Q: The target is a bacterial bacteriocin-protection protein of the YdeI/OmpD-associated family: MSVKEIESFYPSNRQQWREWLQENHAKKQSIWLIHYKIKSSMPTISWSEAVDEALCFGWIDSKAKPIDEEKYMQFFSKRRAISTWSKVNKEKVQKLIDGGTMTKAGLESIEIAKQNGSWTILDEVEALIIPNDLEAV

The starting binder is a nanobody: QVQLVESGGGLVQPGGRLRLSCAASGFTFSDYWMQWYRQSPGTERELVAAISQRDGDTDYGDSVKGRFTISRDNAKTTVYLEMNSLKPEDTATYYCSAFNPDDDYWGRGTQVTVSS

A: All the structures and binding changes discussed here are computed predictions, not measurements.

Q: Numbering each chain sequentially, is there any binding benefit from S52P in the binder?

A: None. It's a predicted liability. Ser52 in CDR2 has no stable contact with the target, yet with proline the binder finds no convincing pose. Proline may distort the loop by restricting its backbone. The starting design remains the reference, the best so far, on which the next step builds.

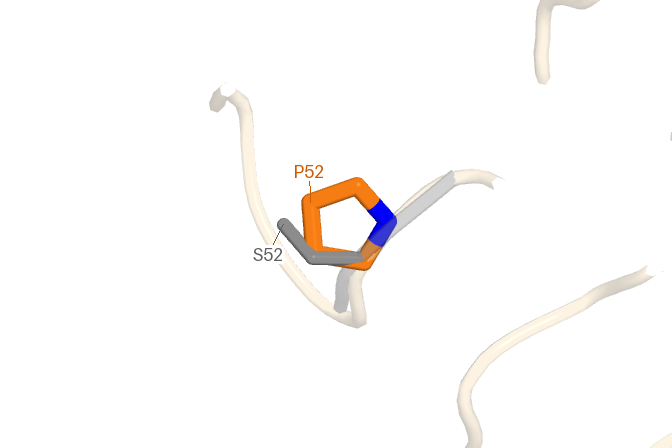
S52P laid onto the earlier pose, with the old side chain gray and the new one orange; target residues, blue in close-ups, are too distant to appear. The close-ups each come from a single predicted structure, whose polar contacts are dashed; the text counts only contacts that most of the models share.

Q: Does D59K improve complementarity with the target?

A: No, predicted binding worsens. Asp59 in CDR2 grazes the target's Lys65 and Pro66, and with lysine there the binder cannot be placed reliably. A positive charge beside Lys65 plausibly causes repulsion, so Asp59 stays.

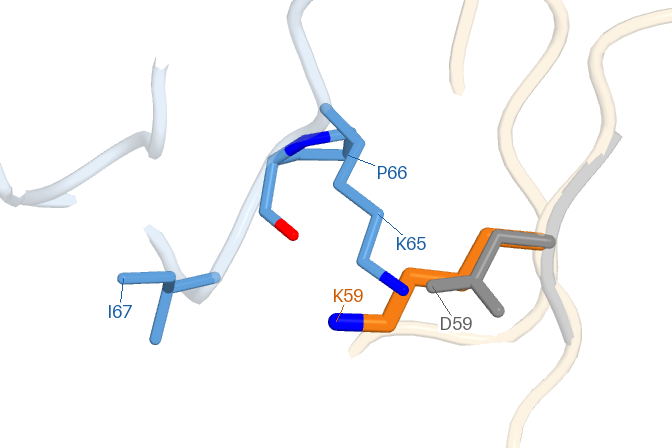
D59K laid onto the earlier pose, beside target Lys65, Pro66 and Ile67.

Q: Following D104E, how does the binder compare with the reference?

A: It is predicted to bind better, and becomes the new reference. Asp104 in CDR3 forms salt bridges with the target's Lys37 and Lys39, whereas Glu104 here pairs only with Lys37. Glutamate carries the same charge on a longer side chain, but the contacts don't explain the gain.

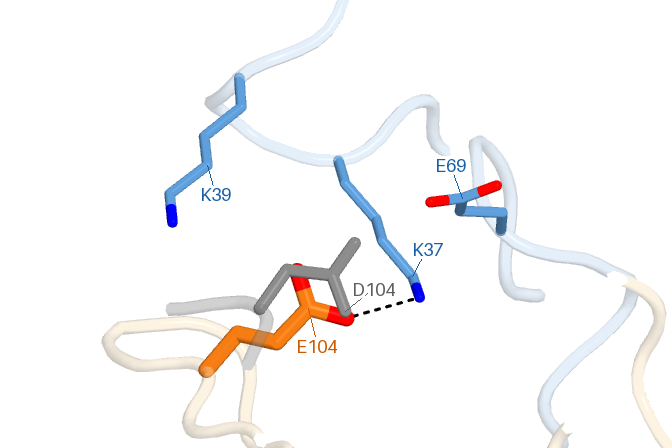
D104E with target Lys37, Lys39 and Glu69.

Q: Does W33F make this a better or a worse binder?

A: A worse one, by the prediction, so Trp33 stays. This CDR1 tryptophan rests against the target's Ala64 and hydrogen-bonds to its backbone. Phenylalanine lies against Ala64, Lys65 and Pro66 but has no ring NH to donate, and the lost bond may outweigh the broader packing.

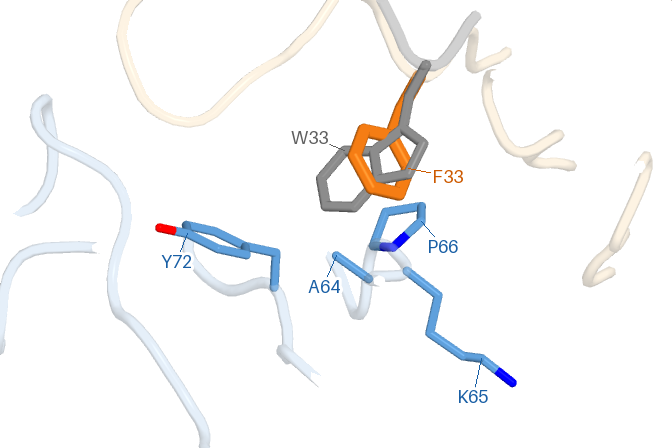
W33F with target Ala64, Lys65, Pro66 and Tyr72.

Q: Any binding benefit from G56D?

A: Yes, a predicted benefit, and the replacement joins D104E in the reference. Neither glycine nor aspartate at this CDR2 position holds a contact with the target, but the interface shifts elsewhere. The binder's Asp57 gains a salt bridge to target Lys65, and its framework Tyr37 gains a hydrogen bond to the backbone of target Glu69.

Meanwhile, the binder's Trp33 moves its packing from target Ala64 to Pro66, which the binder's Leu47 and Ala50 no longer touch. The effect looks indirect: replacing a flexible glycine may favor a loop shape that presents Asp57 to the lysine.

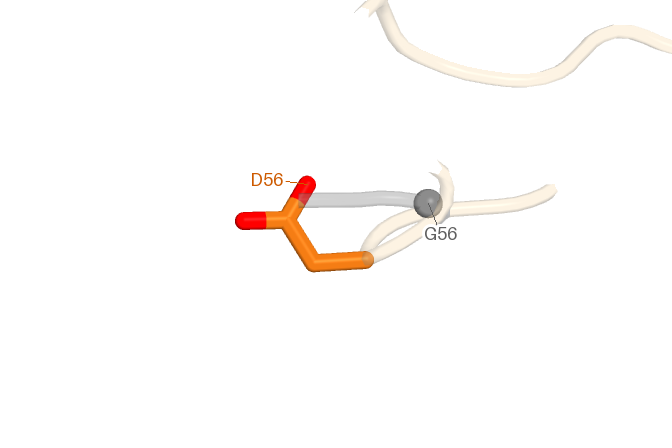
G56D with the old binder laid onto the new pose and no target residue near enough to draw.

Q: Does F99V improve the fit at the interface?

A: No, modelled binding worsens sharply, and the replacement is dropped. Phe99 in CDR3 nestles against the target's Lys37, Pro66 and Tyr72, while the valine variant has no dependable pose. A short, branched side chain probably cannot span the surface that the ring covers.

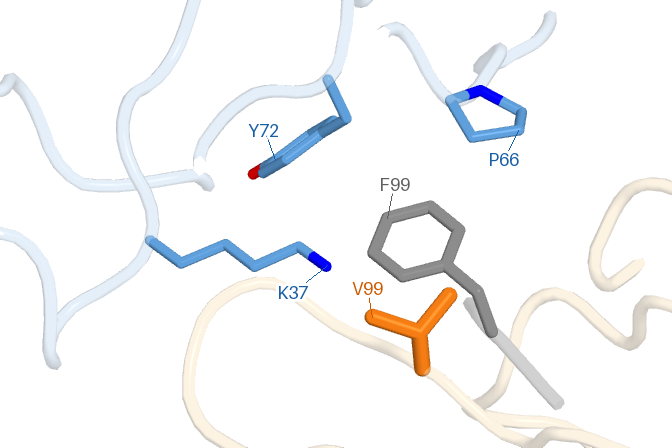
F99V with target Lys37, Pro66 and Tyr72.

Q: After F99W, how does binding compare with the reference?

A: It is computed to be better, and Trp99 is carried forward. Tryptophan keeps the packing against target Pro66 and Tyr72, leaves Lys37, and reaches Ala64 and Lys65. Elsewhere, the binder's Arg45 loses its salt bridge to target Glu69, and its Pro101 comes away from Tyr72. The larger ring's coverage of the target strand seems to repay those losses.

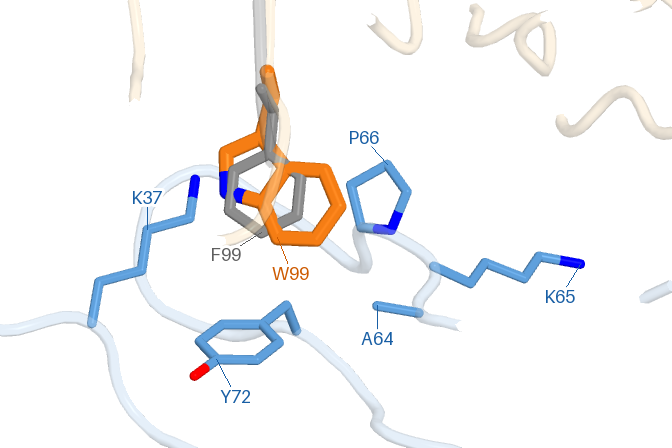
F99W with target Lys37, Ala64, Lys65, Pro66 and Tyr72.

Q: Is the binder better or worse with D57G?

A: Far worse in the prediction, so Asp57 stays. Its salt bridge to target Lys65 disappears, and the binder adopts a different pose, with Gly57 only skimming the target's Asp61 and Ser62. The charge pair may help set the binder's orientation, though glycine could also loosen CDR2.

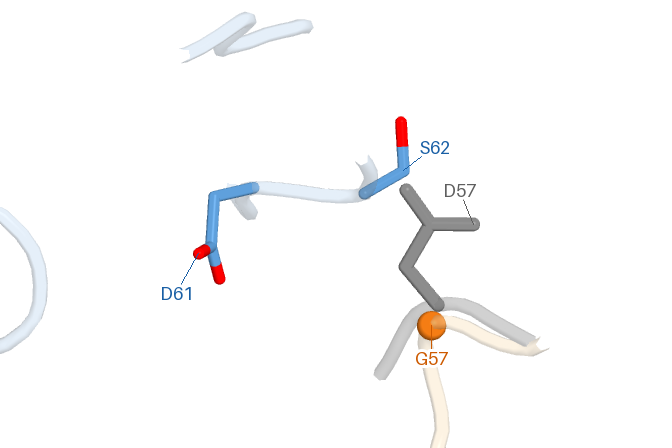
D57G with the old binder laid onto the new pose, near target Asp61 and Ser62.

Q: Does W33Q bring any binding benefit?

A: None. It's a large predicted liability and is not kept. In the reference, Trp33 hydrogen-bonds to the backbone of target Ala64 and leans on Lys65 and Pro66. With glutamine, no credible pose emerges. Glutamine can also donate a hydrogen bond, which suggests that a donor without the broad ring is not enough.

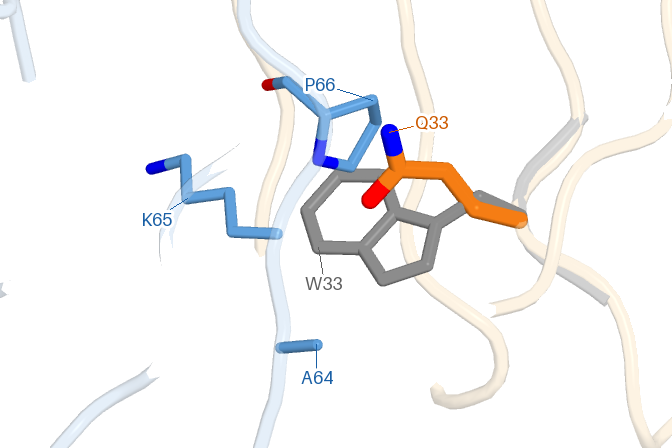
W33Q laid onto the earlier pose, beside target Ala64, Lys65 and Pro66.

Q: Does E104S improve complementarity?

A: No, computed binding becomes much worse, and Glu104 stays. In the current reference it forms salt bridges with the target's Lys37 and Lys39, while the short, neutral serine makes no lasting contact. The binder's Arg45 regains its bridge to target Glu69, but that does not make up the loss. These loop lysines appear to need a negative partner.

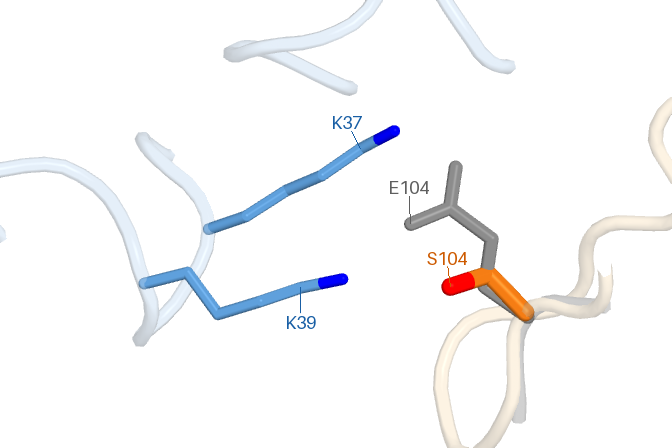
E104S with target Lys37 and Lys39.

Q: With E104D, how does the binder stand against the reference?

A: It is expected to bind comparably, so the reference keeps Glu104. Aspartate holds the salt bridge to target Lys37 and gives up Lys39. This step reverses a replacement that helped earlier, so glutamate's advantage seems to depend on the rest of the binder. Charge probably matters more here than length.

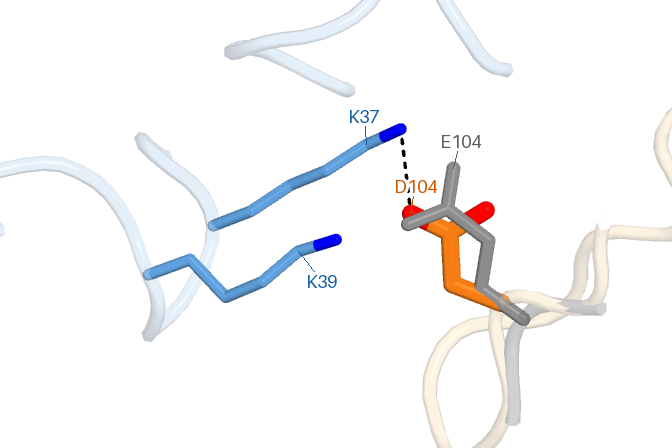
E104D with target Lys37 and Lys39.

Q: Does D31N give a better or a worse binder?

A: Neither; predicted binding stays comparable, and Asp31 is retained. This CDR1 position has no persistent contact with the target as either aspartate or asparagine, which may be why removing its charge matters little.

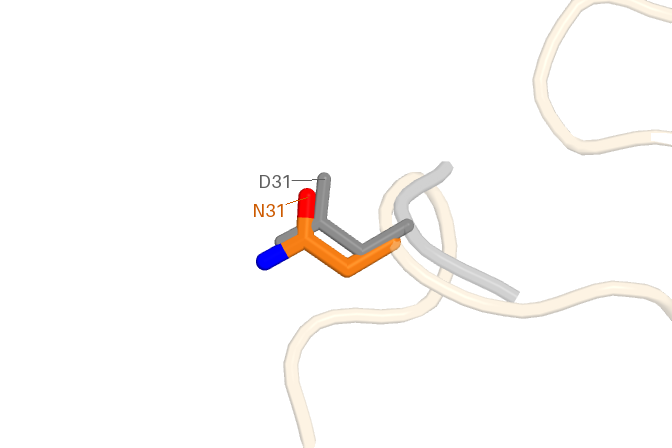
D31N, with no target residue close enough to show.

Q: Is anything gained from W33S?

A: Nothing. It's a severe liability in the model, and Trp33 remains. The serine variant has no well-defined pose. Its small side chain presumably can neither reach the backbone of target Ala64 nor cover Lys65 and Pro66 as tryptophan does. Phenylalanine costs less than serine or glutamine, though against an earlier reference, which fits a need for both the ring and its hydrogen bond.

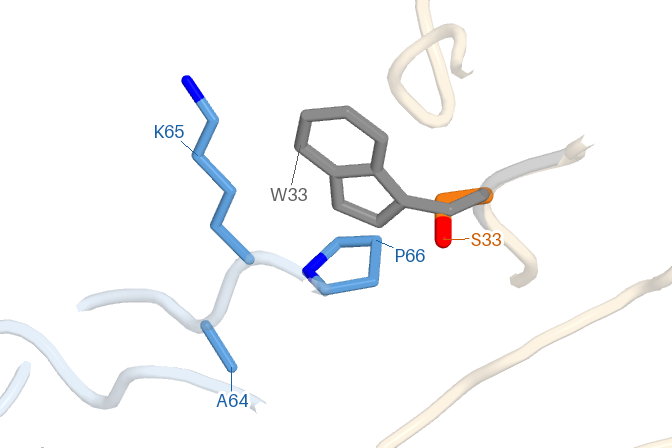
W33S laid onto the earlier pose, beside target Ala64, Lys65 and Pro66.

Q: Does Q35T improve the match with the target?

A: No, modelled binding is about unchanged, and Gln35 stays. This CDR1 glutamine sits against target Pro66, which the shorter threonine only brushes. The binder's Tyr37 also loses its hydrogen bond to the backbone of target Glu69. Salt bridges appear from binder Arg45 to target Glu69 and from binder Asp62 to target Lys4, so the gains and losses may cancel.

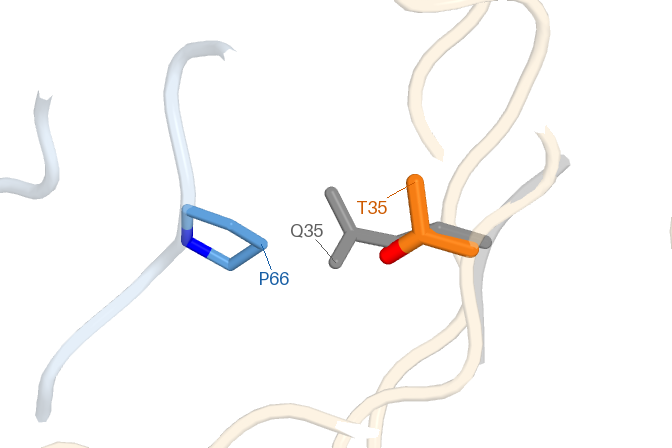
Q35T with target Pro66.

Q: Following T58V, how does the binder compare with the reference?

A: It is predicted to bind comparably, and Thr58 is kept. Neither residue at this CDR2 position engages the target steadily. Valine exchanges a hydroxyl for a methyl group while keeping the branched shape, which the loop apparently tolerates.

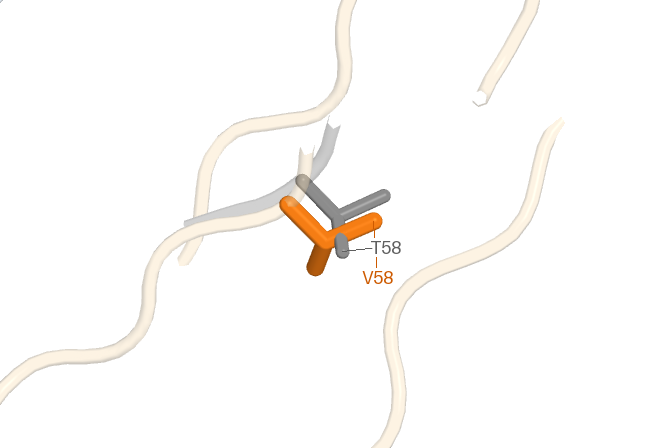
T58V, with no target residue near enough to appear.

Q: Which design is best overall?

A: The one carrying G56D/F99W/D104E, which is predicted to bind far better than the start, although confidence in its modelled interface is only moderate. Its sequence is: QVQLVESGGGLVQPGGRLRLSCAASGFTFSDYWMQWYRQSPGTERELVAAISQRDDDTDYGDSVKGRFTISRDNAKTTVYLEMNSLKPEDTATYYCSAWNPDDEYWGRGTQVTVSS

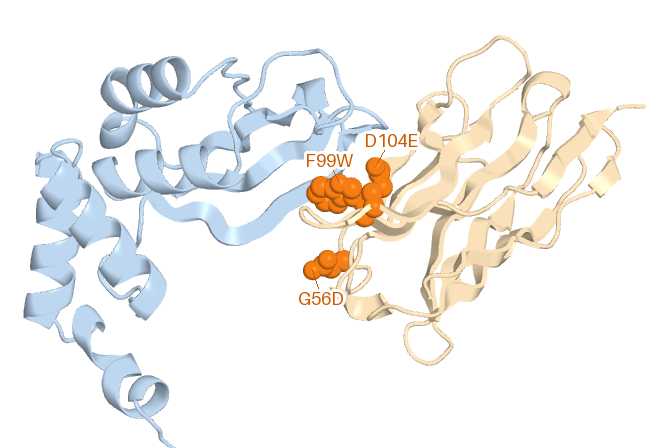
The whole final complex, with the target pale blue, the binder pale orange and the side chains of G56D/F99W/D104E as orange spheres.

Q: What does this target want from a binder?

A: The predictions favor large aromatic side chains against the target's strand from Ala64 to Pro66. The binder's Trp33 combines packing with a hydrogen bond to the backbone, and its Trp99 also covers target Tyr72.

They also favor acidic residues facing the target's lysines: glutamate or aspartate at binder position 104 for Lys37 and Lys39, and binder Asp57 and Asp59 for Lys65, with which each pairs in the final model. The binder's Asp56 seems to help indirectly. Its Pro101 meets target Trp47 and Ala64, and its framework Tyr37, Arg45 and Trp106 gather around target Asp68 and Glu69, though no step tests those positions.

The predictions tolerate the modest replacements tried at binder positions 31, 35 and 58. They argue against smaller side chains at 33 or 99, loss of the negative charge at 57 or 104, lysine at 59, and proline at 52.